# Fitting a helical minibinder to the loops of a DUF4105 protein

A site made of loops poses a mixed chemical problem. Its nonpolar side chains offer surface to bury, but its exposed backbone and charged groups give up water at a cost unless they find new partners. The site on this target, a DUF4105 domain-containing protein from the Citrobacter freundii complex, was of that kind, and the binder was a 67-residue helical miniprotein.

Target sequence: MQSIDPFGLDTLILSGRPTDGNPLGHSAMAFTGKGVYSYATSTKRGGDVITYLTDQARRRDTTAYTIKTTPEQEKEMINYINKNYKADASDYGYITHNCATMVIDAMDQAGVARDTINTILIPKDYGGDVMPGMPSFLPSTVSMIAGMSSSASSEFLPKNGAIPTNFTNFNHE

Starting binder: QSAKRKARFFIIRKALGFKSKDARKQLLDVAKELKNATEEQLDEIFKRFLDLYPKLKKEEDEERRRQ

Co-folded model of the target and the binder:
């Protein structure tokens, strides 16, 4: 029997590794048929995913994590981003409101990977040692959540590598 | 104040990865600033870490390569 998600769409979590000019890395999302959402970059919302990934490959490796989502979940994530993260990034904050918090907040709002988000972000008691949860403002936290949630695929896109054309499935029609 | 505490711990962890005592002190001073910071100051102080860390990391990597 195939997946129990017969109406599922794919949501990409796009994890760019640190560079000299961006020591934390970068997180972005893409949605089936809806383009890329990369907060506080020159990429316009809903922009071309191949263009985005090609530009990123000039500077860094990217790992693309695929998470199965429903059309309703994707609508909720996009609506949340549009409502709470200004397109001109005039509301940007390095800890409070950045590319990583956008991804995590949108996923949490839509119920996407919520158990994994809770596992990663909530402090844990390890036999008398309390480990603080991971900070939600770090792209590495986004990558950890995505990697633990992705059951079907992640794809490594090396710096200077060609971008597979199957990513055009995330562009607007 | 969870975001403040997590940001402080992140900076401290990065600082402790340096062999250079001067680099460690510079980063730990930023973490100390966060301890007493208001919510409105957090992003500005963390930006100072983001500006400082790549410079210190580059110097540390160059020193390691020369050895």
């Amino acid at each position: 029997m195939q997946s129990i998600d017969p109406f599922g769409l794919d949501t990409l979590i796009l994890s760019g590794r640190p560079t000299d000019g961006n020591p934390l890395g970068h997180s972005a999302m893409a949605f089936t048929g809806k383009g890329v959402y990369s907060y506080a970059t020159s990429t316009k919302r809903g922009g071309d995913v191949i263009t985005y990934l090609t530009d990123q490959a000039r500077r860094r490796d990217t790992t693309a994590y695929t998470i199965k989502t429903t059309p309703e979940q994707e609508k909720e994530m996009i609506n949340y981003i549009n409502k709470n993260y200004k397109a001109d990034a005039s509301d940007y904050g390095y800890i409070t409101h950045n590319c990583a918090t956008m991804v995590i907040d949108a996923m949490d709002q839509a119920g996407v990977a919520r158990d994994t988000i809770n596992t990663i972000l909530i402090p844990k008691d390890y036999g008398g040692d309390v480990m603080p949860g991971m900070p939600s403002f770090l792209p590495s936290t986004v990558s950890m959540i995505a990697g633990m949630s992705s059951s079907a695929s992640s794809e490594f896109l090396p710096k200077n590598g060609a971008i597979p054309t199957n990513f055009t499935n995330f562009n607007h029609e | 104040q969870s975001a403040k505490r997590k940001a402080r711990f992140f900076i401290i962890r990065k600082a402790l990865g340096f062999k250079s005592k001067d680099a460690r002190k510079q980063l730990l001073d930023v973490a100390k600033e966060l301890k007493n910071a208001t919510e409105e100051q957090l992003d500005e102080i963390f930006k100072r870490f983001l500006d400082l860390y790549p410079k210190l990391k580059k110097e540390e990597d160059e020193e390691r390569r020369r050895q």

All structures and effects on binding described here came from computation, not from measurement. Each mutant was made from, and compared with, the best design so far, called the template. Mutations always refer to the binder.

## 1. D61K

D61K gave a predicted gain in binding and became the template. The original aspartate, on binder helix 3, had no lasting contact with the target, whereas lysine formed a salt bridge with target D20. Charge pairing was the likely benefit, although other contacts shifted too: binder F49 and L50 reached target P23, and binder D43 lost its hydrogen bonds to target T96.

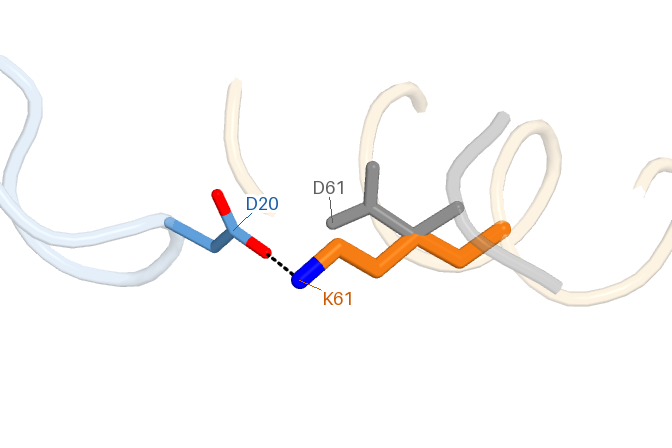
D61K beside target D20, with the old binder laid onto the new pose, the old side chain gray, the new one orange and the target blue. Throughout, dashed lines are the polar contacts of just the one model drawn; the text follows the consensus of the predictions, so the two can differ.

## 2. F46A and K61E

Together, F46A and K61E caused a large predicted loss, and the template was kept. Binder F46 had nestled among target L24, Y94, I95 and F137, while K61 had paired with target D20. The mutant could not be placed reliably on the target. Removing the ring and reversing the charge were both plausible causes.

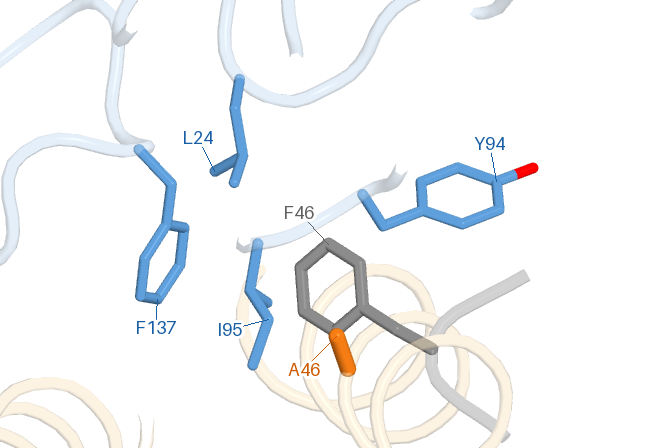
F46A with target L24, Y94, I95 and F137.

## 3. K6E and F10I

The K6E and F10I mutant underperformed in silico and was dropped. On binder helix 1, glutamate still touched target P135 but lost lysine's contact with target M134 and its hydrogen bond to the backbone of target G133. Isoleucine kept target L138 but exchanged L24 for F137. Glutamate's inability to donate a hydrogen bond may have mattered, as may the missing aromatic ring.

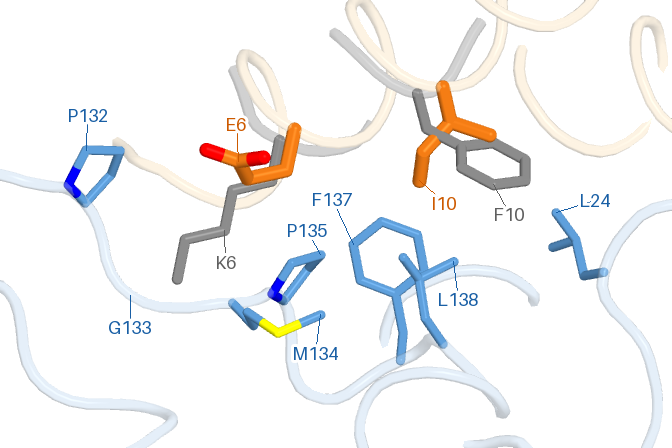
K6E and F10I with target residues including L24, G133, M134, P135, F137 and L138.

## 4. F10R and D43W

F10R with D43W was predicted to be severely damaging and was not retained. No dependable complex emerged. In the template, binder F10 lay against target L24 and L138, and binder D43 hydrogen-bonded to the backbone of target Y94 and I95. Arginine would bring charge to the leucines, while tryptophan would replace a compact hydrogen-bond acceptor with a bulky ring.

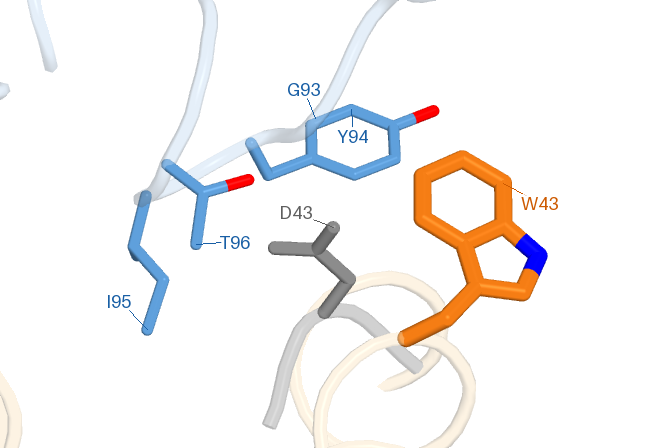
D43W near target G93, Y94, I95 and T96, with the mutant laid onto the template's pose.

## 5. A7I and F49K

Combining A7I and F49K produced a large predicted loss, leaving the template unchanged. Binder A7 had touched target F137, and binder F49 had touched target P23. The mutant's placement was uncertain, so contacts could not distinguish crowding at position 7 from the cost of trading a ring for a charge at position 49.

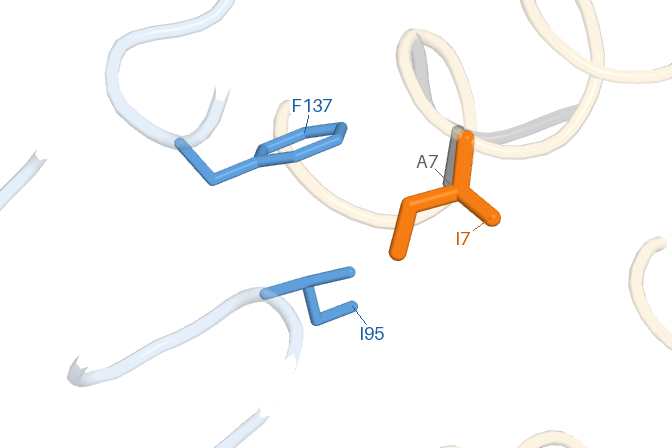
A7I near target I95 and F137, with the mutant laid onto the template's pose.

## 6. A7I

A7I alone was predicted to be tolerated, with no clear change, and was not adopted. Isoleucine kept the contact with target F137 and also reached I95. This pointed to F49K, alone or in combination, as the source of the previous loss, perhaps because the ring helped support the binder's fold.

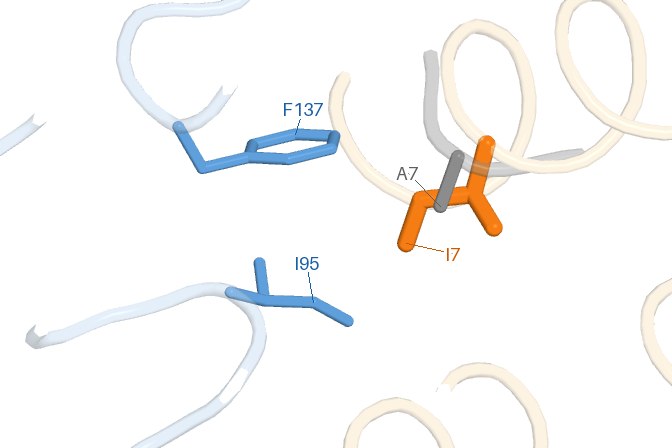
A7I with target I95 and F137.

## 7. K6Q and P54I

The mutant carrying K6Q and P54I outperformed the template in silico and replaced it. Glutamine, a donor like lysine, preserved the hydrogen bond to the backbone of target G133. Isoleucine covered target G21 and P23, where proline had reached only G21, and binder D43 regained its hydrogen bonds to target T96. Removing a proline may also have steadied helix 3, but neither mutation was tested alone.

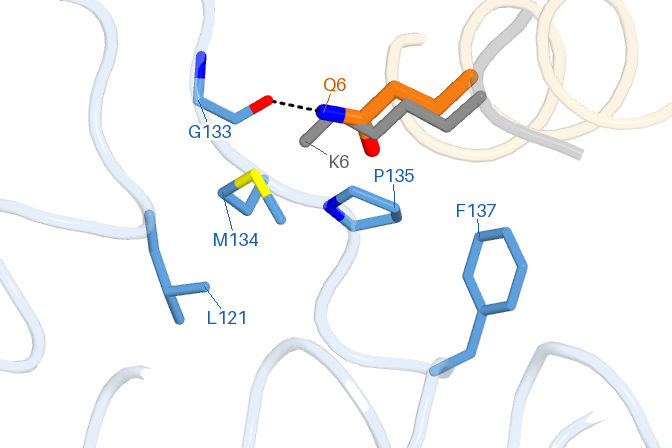
K6Q with target L121, G133, M134, P135 and F137.

## 8. F10Y and F46Q

With F10Y and F46Q, the design was expected to be a weaker binder and was set aside. Tyrosine maintained the contacts with target L24 and L138. Glutamine stayed against target Y94 and I95 but lost F137, suggesting that a polar amide was a poor substitute for a ring in this nonpolar patch.

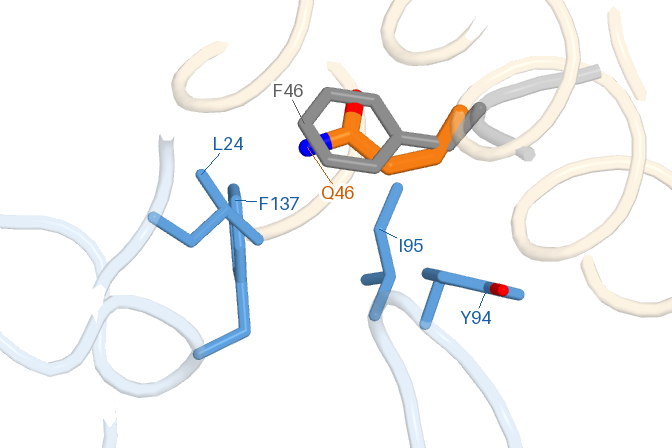
F46Q with target L24, Y94, I95 and F137.

## 9. I54P and K61D

I54P and K61D, both returns to starting residues, brought a large predicted loss and were discarded. Proline gave up the contact with target P23, and aspartate put a negative charge near target D20 where the salt bridge had been. Reduced packing and electrostatic repulsion could each have contributed.

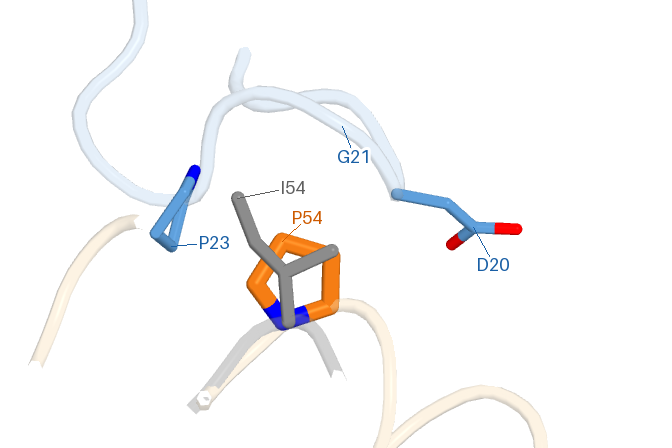
I54P with target D20, G21 and P23.

## 10. L42Y and K61Y

The L42Y and K61Y mutant underperformed heavily in silico, so the template stood. Binder Y42 only grazed target I95, as leucine had, while Y61 found no stable partner. Losing the salt bridge to target D20 was the most visible explanation, though a cost from the larger residue at position 42 remained possible.

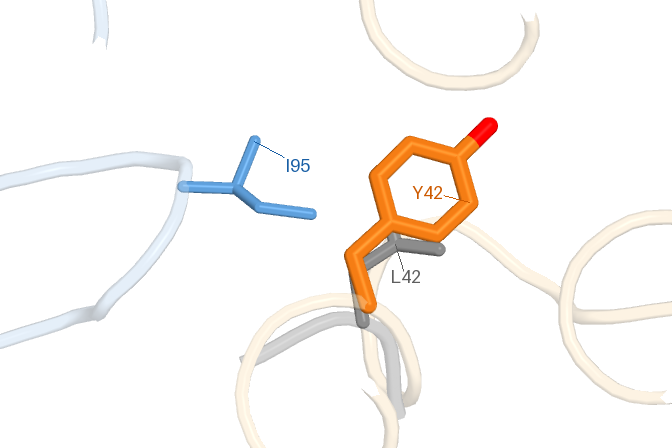
L42Y beside target I95.

## 11. L42W and F46W

Introducing L42W and F46W was predicted to be highly damaging, and neither was kept. Binder F46 had fitted against target Y94, I95 and F137, with L42 at the fringe of that patch. The tryptophans may have been too bulky for this space, but the modelled complex was too uncertain to show it.

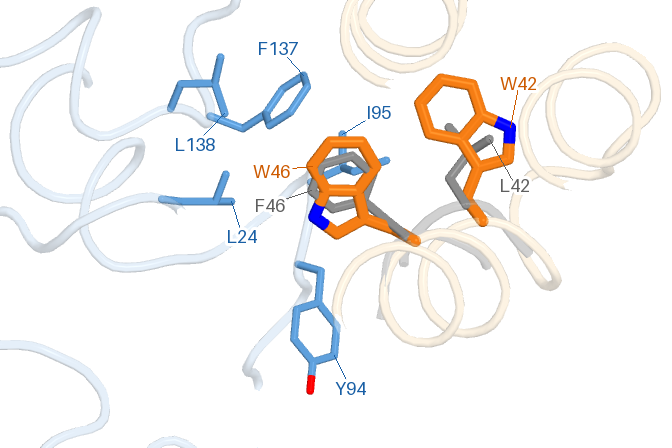
L42W and F46W with target L24, Y94, I95, F137 and L138.

## 12. F10Y and L42A

F10Y paired with L42A was predicted to be advantageous, and both entered the template. Tyrosine again retained target L24 and L138. Alanine, though smaller than leucine, made fuller contact with target I95, which binder A7 now touched too. Trimming position 42 may have let the helices settle closer, although the mutations' contributions were not separated. The result also made F46Q the likelier liability in mutant 8.

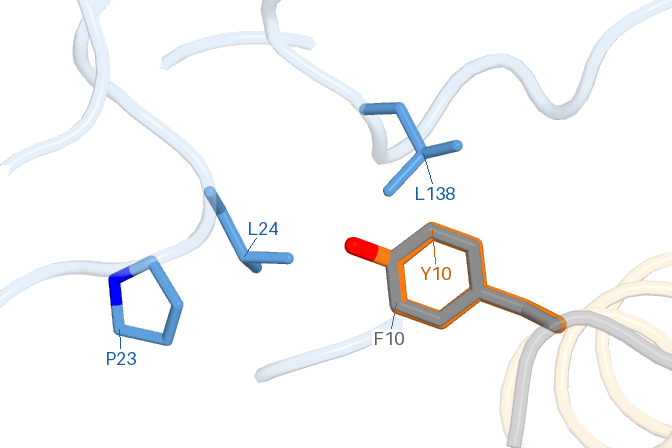
F10Y with target P23, L24 and L138.

## 13. R5D and F9L

R5D and F9L left predicted binding about the same and were not carried forward. Neither of these helix 1 positions engaged the target consistently before or after mutation, which probably explained why even a charge reversal made little difference.

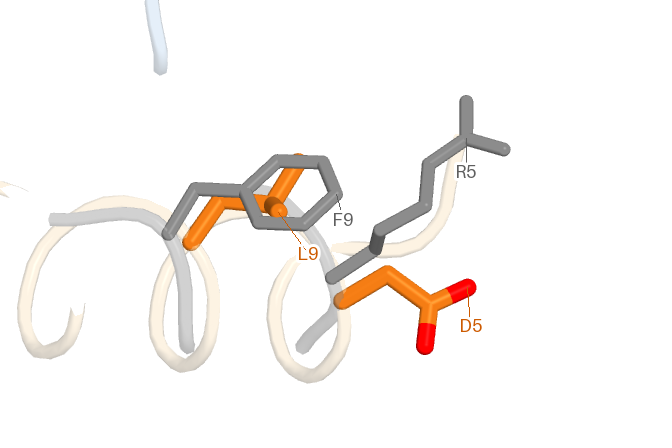
R5D and F9L, with no target residue close enough to be drawn.

## 14. Q1M and F9L

The Q1M and F9L mutant roughly matched the template in silico and did not replace it. Methionine gained a contact with target P132 that glutamine had lacked, while binder L9 stayed out of the interface. A contact from a presumably mobile chain end may have been worth little.

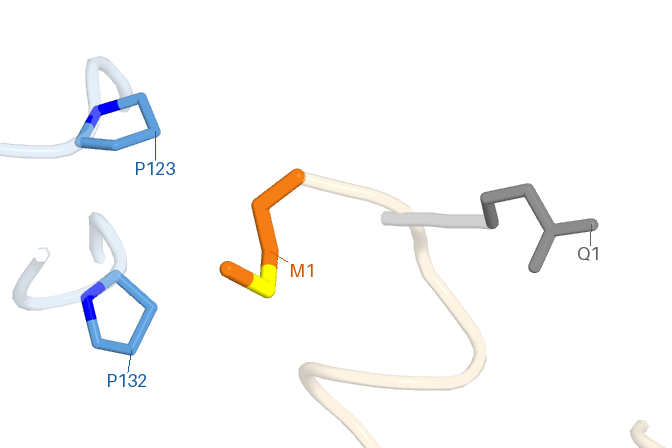
Q1M near target P123 and P132, with the old binder laid onto the new pose.

## 15. Y53L

Y53L was predicted to be tolerated without benefit, so tyrosine stayed. Both side chains rested against target P23, suggesting that this spot on helix 3 could do without the ring and hydroxyl as long as it offered nonpolar surface.

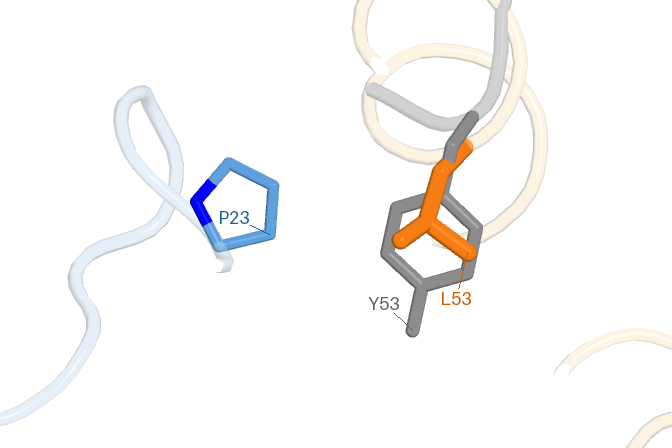
Y53L beside target P23.

## 16. A3V

A3V yielded neither a predicted gain nor a loss, and the template kept alanine. Valine touched target I95 in addition to F137. As with A7I, enlarging a small helix 1 residue extended its reach without an evident return.

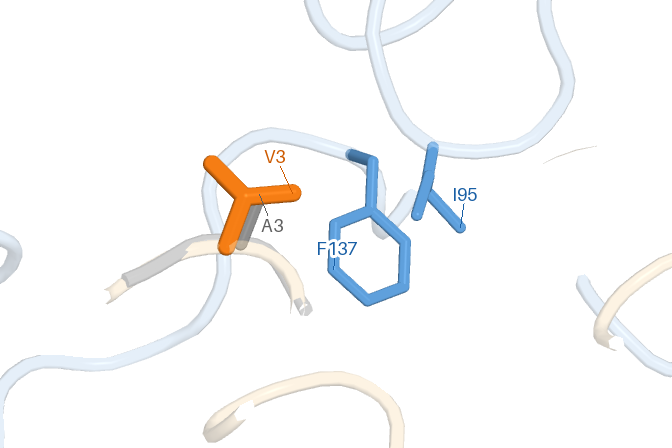
A3V with target I95 and F137.

## 17. A37S

The A37S mutant was expected to bind about as well as the template and was not adopted. In this binder loop, neither residue made a persistent target contact, so the added hydroxyl presumably had nothing to offer the interface.

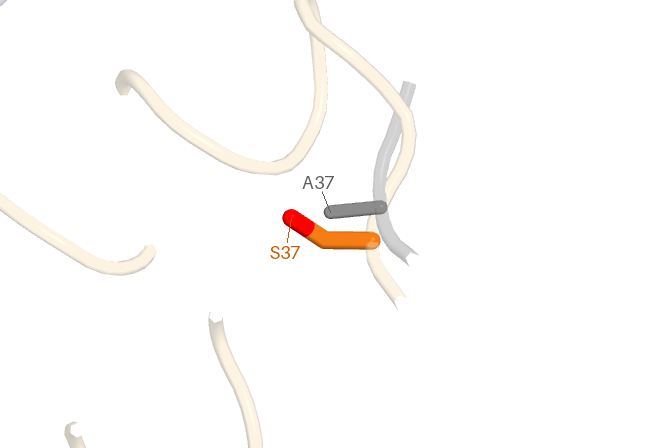
A37S, with no target residue near enough to be drawn.

## 18. D43Y and K61E

D43Y with K61E led to a large predicted loss and was rejected. Binder D43 had hydrogen-bonded to the backbone of target Y94, I95 and T96 and to the T96 side chain. Tyrosine was unlikely to reproduce that network, and glutamate would be expected to repel target D20. With no trustworthy binding arrangement, both explanations remained inferences.

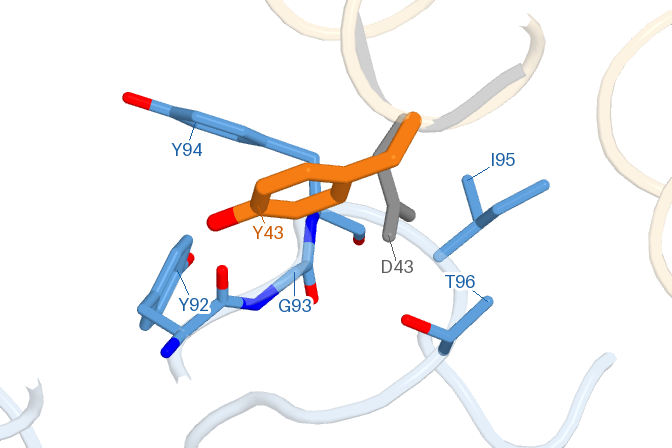
D43Y near target Y92, G93, Y94, I95 and T96, with the mutant laid onto the template's pose.

## The final design and what the target favors

The best design was mutant 12, which carried K6Q, F10Y, L42A, P54I and D61K. It was expected to be a far stronger binder than the starting design, and its interface was modelled with confidence.

Final binder: QSAKRQARFYIIRKALGFKSKDARKQLLDVAKELKNATEEQADEIFKRFLDLYIKLKKEEKEERRRQ

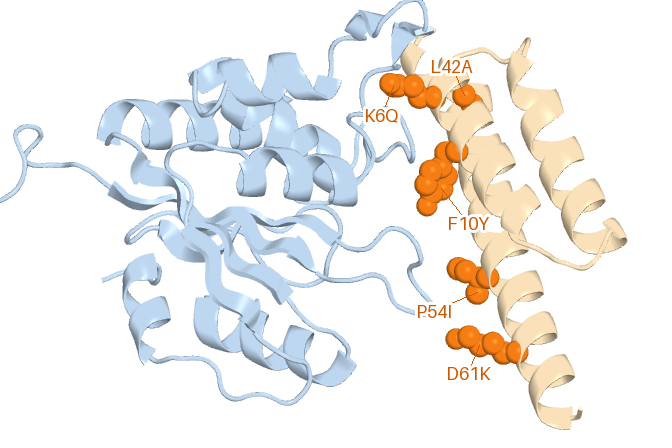
The final complex, with the target pale blue, the binder pale orange and the side chains that differ from the start as orange spheres.

The predictions favored a binder whose helix 3 combined nonpolar packing with polar anchors. The clearest evidence supported lysine at position 61, opposite target D20, since that mutation helped on its own. The other preferences came mostly from paired mutations and were less certain: aspartate at 43 to accept hydrogen bonds from the target's Y94 to T96 loop, phenylalanine at 46 against target Y94, I95 and F137, a small residue at 42, and isoleucine at 54 over target G21 and P23. Binder K47 and L50 also lay against target Y94 but were never varied, while position 53 accepted tyrosine or leucine.

On helix 1, the predictions favored a hydrogen-bond donor at position 6 for the backbone of target G133, and an aromatic ring at 10 against target L24 and L138. Alanine sufficed at 3 and 7. The binder changes to avoid, judging from the mutants with predicted losses, were negative charge at 6 or 61, positive charge at 10 or 49, bulky rings at 42 or 43, proline at 54, and a much smaller, more polar or larger side chain at 46.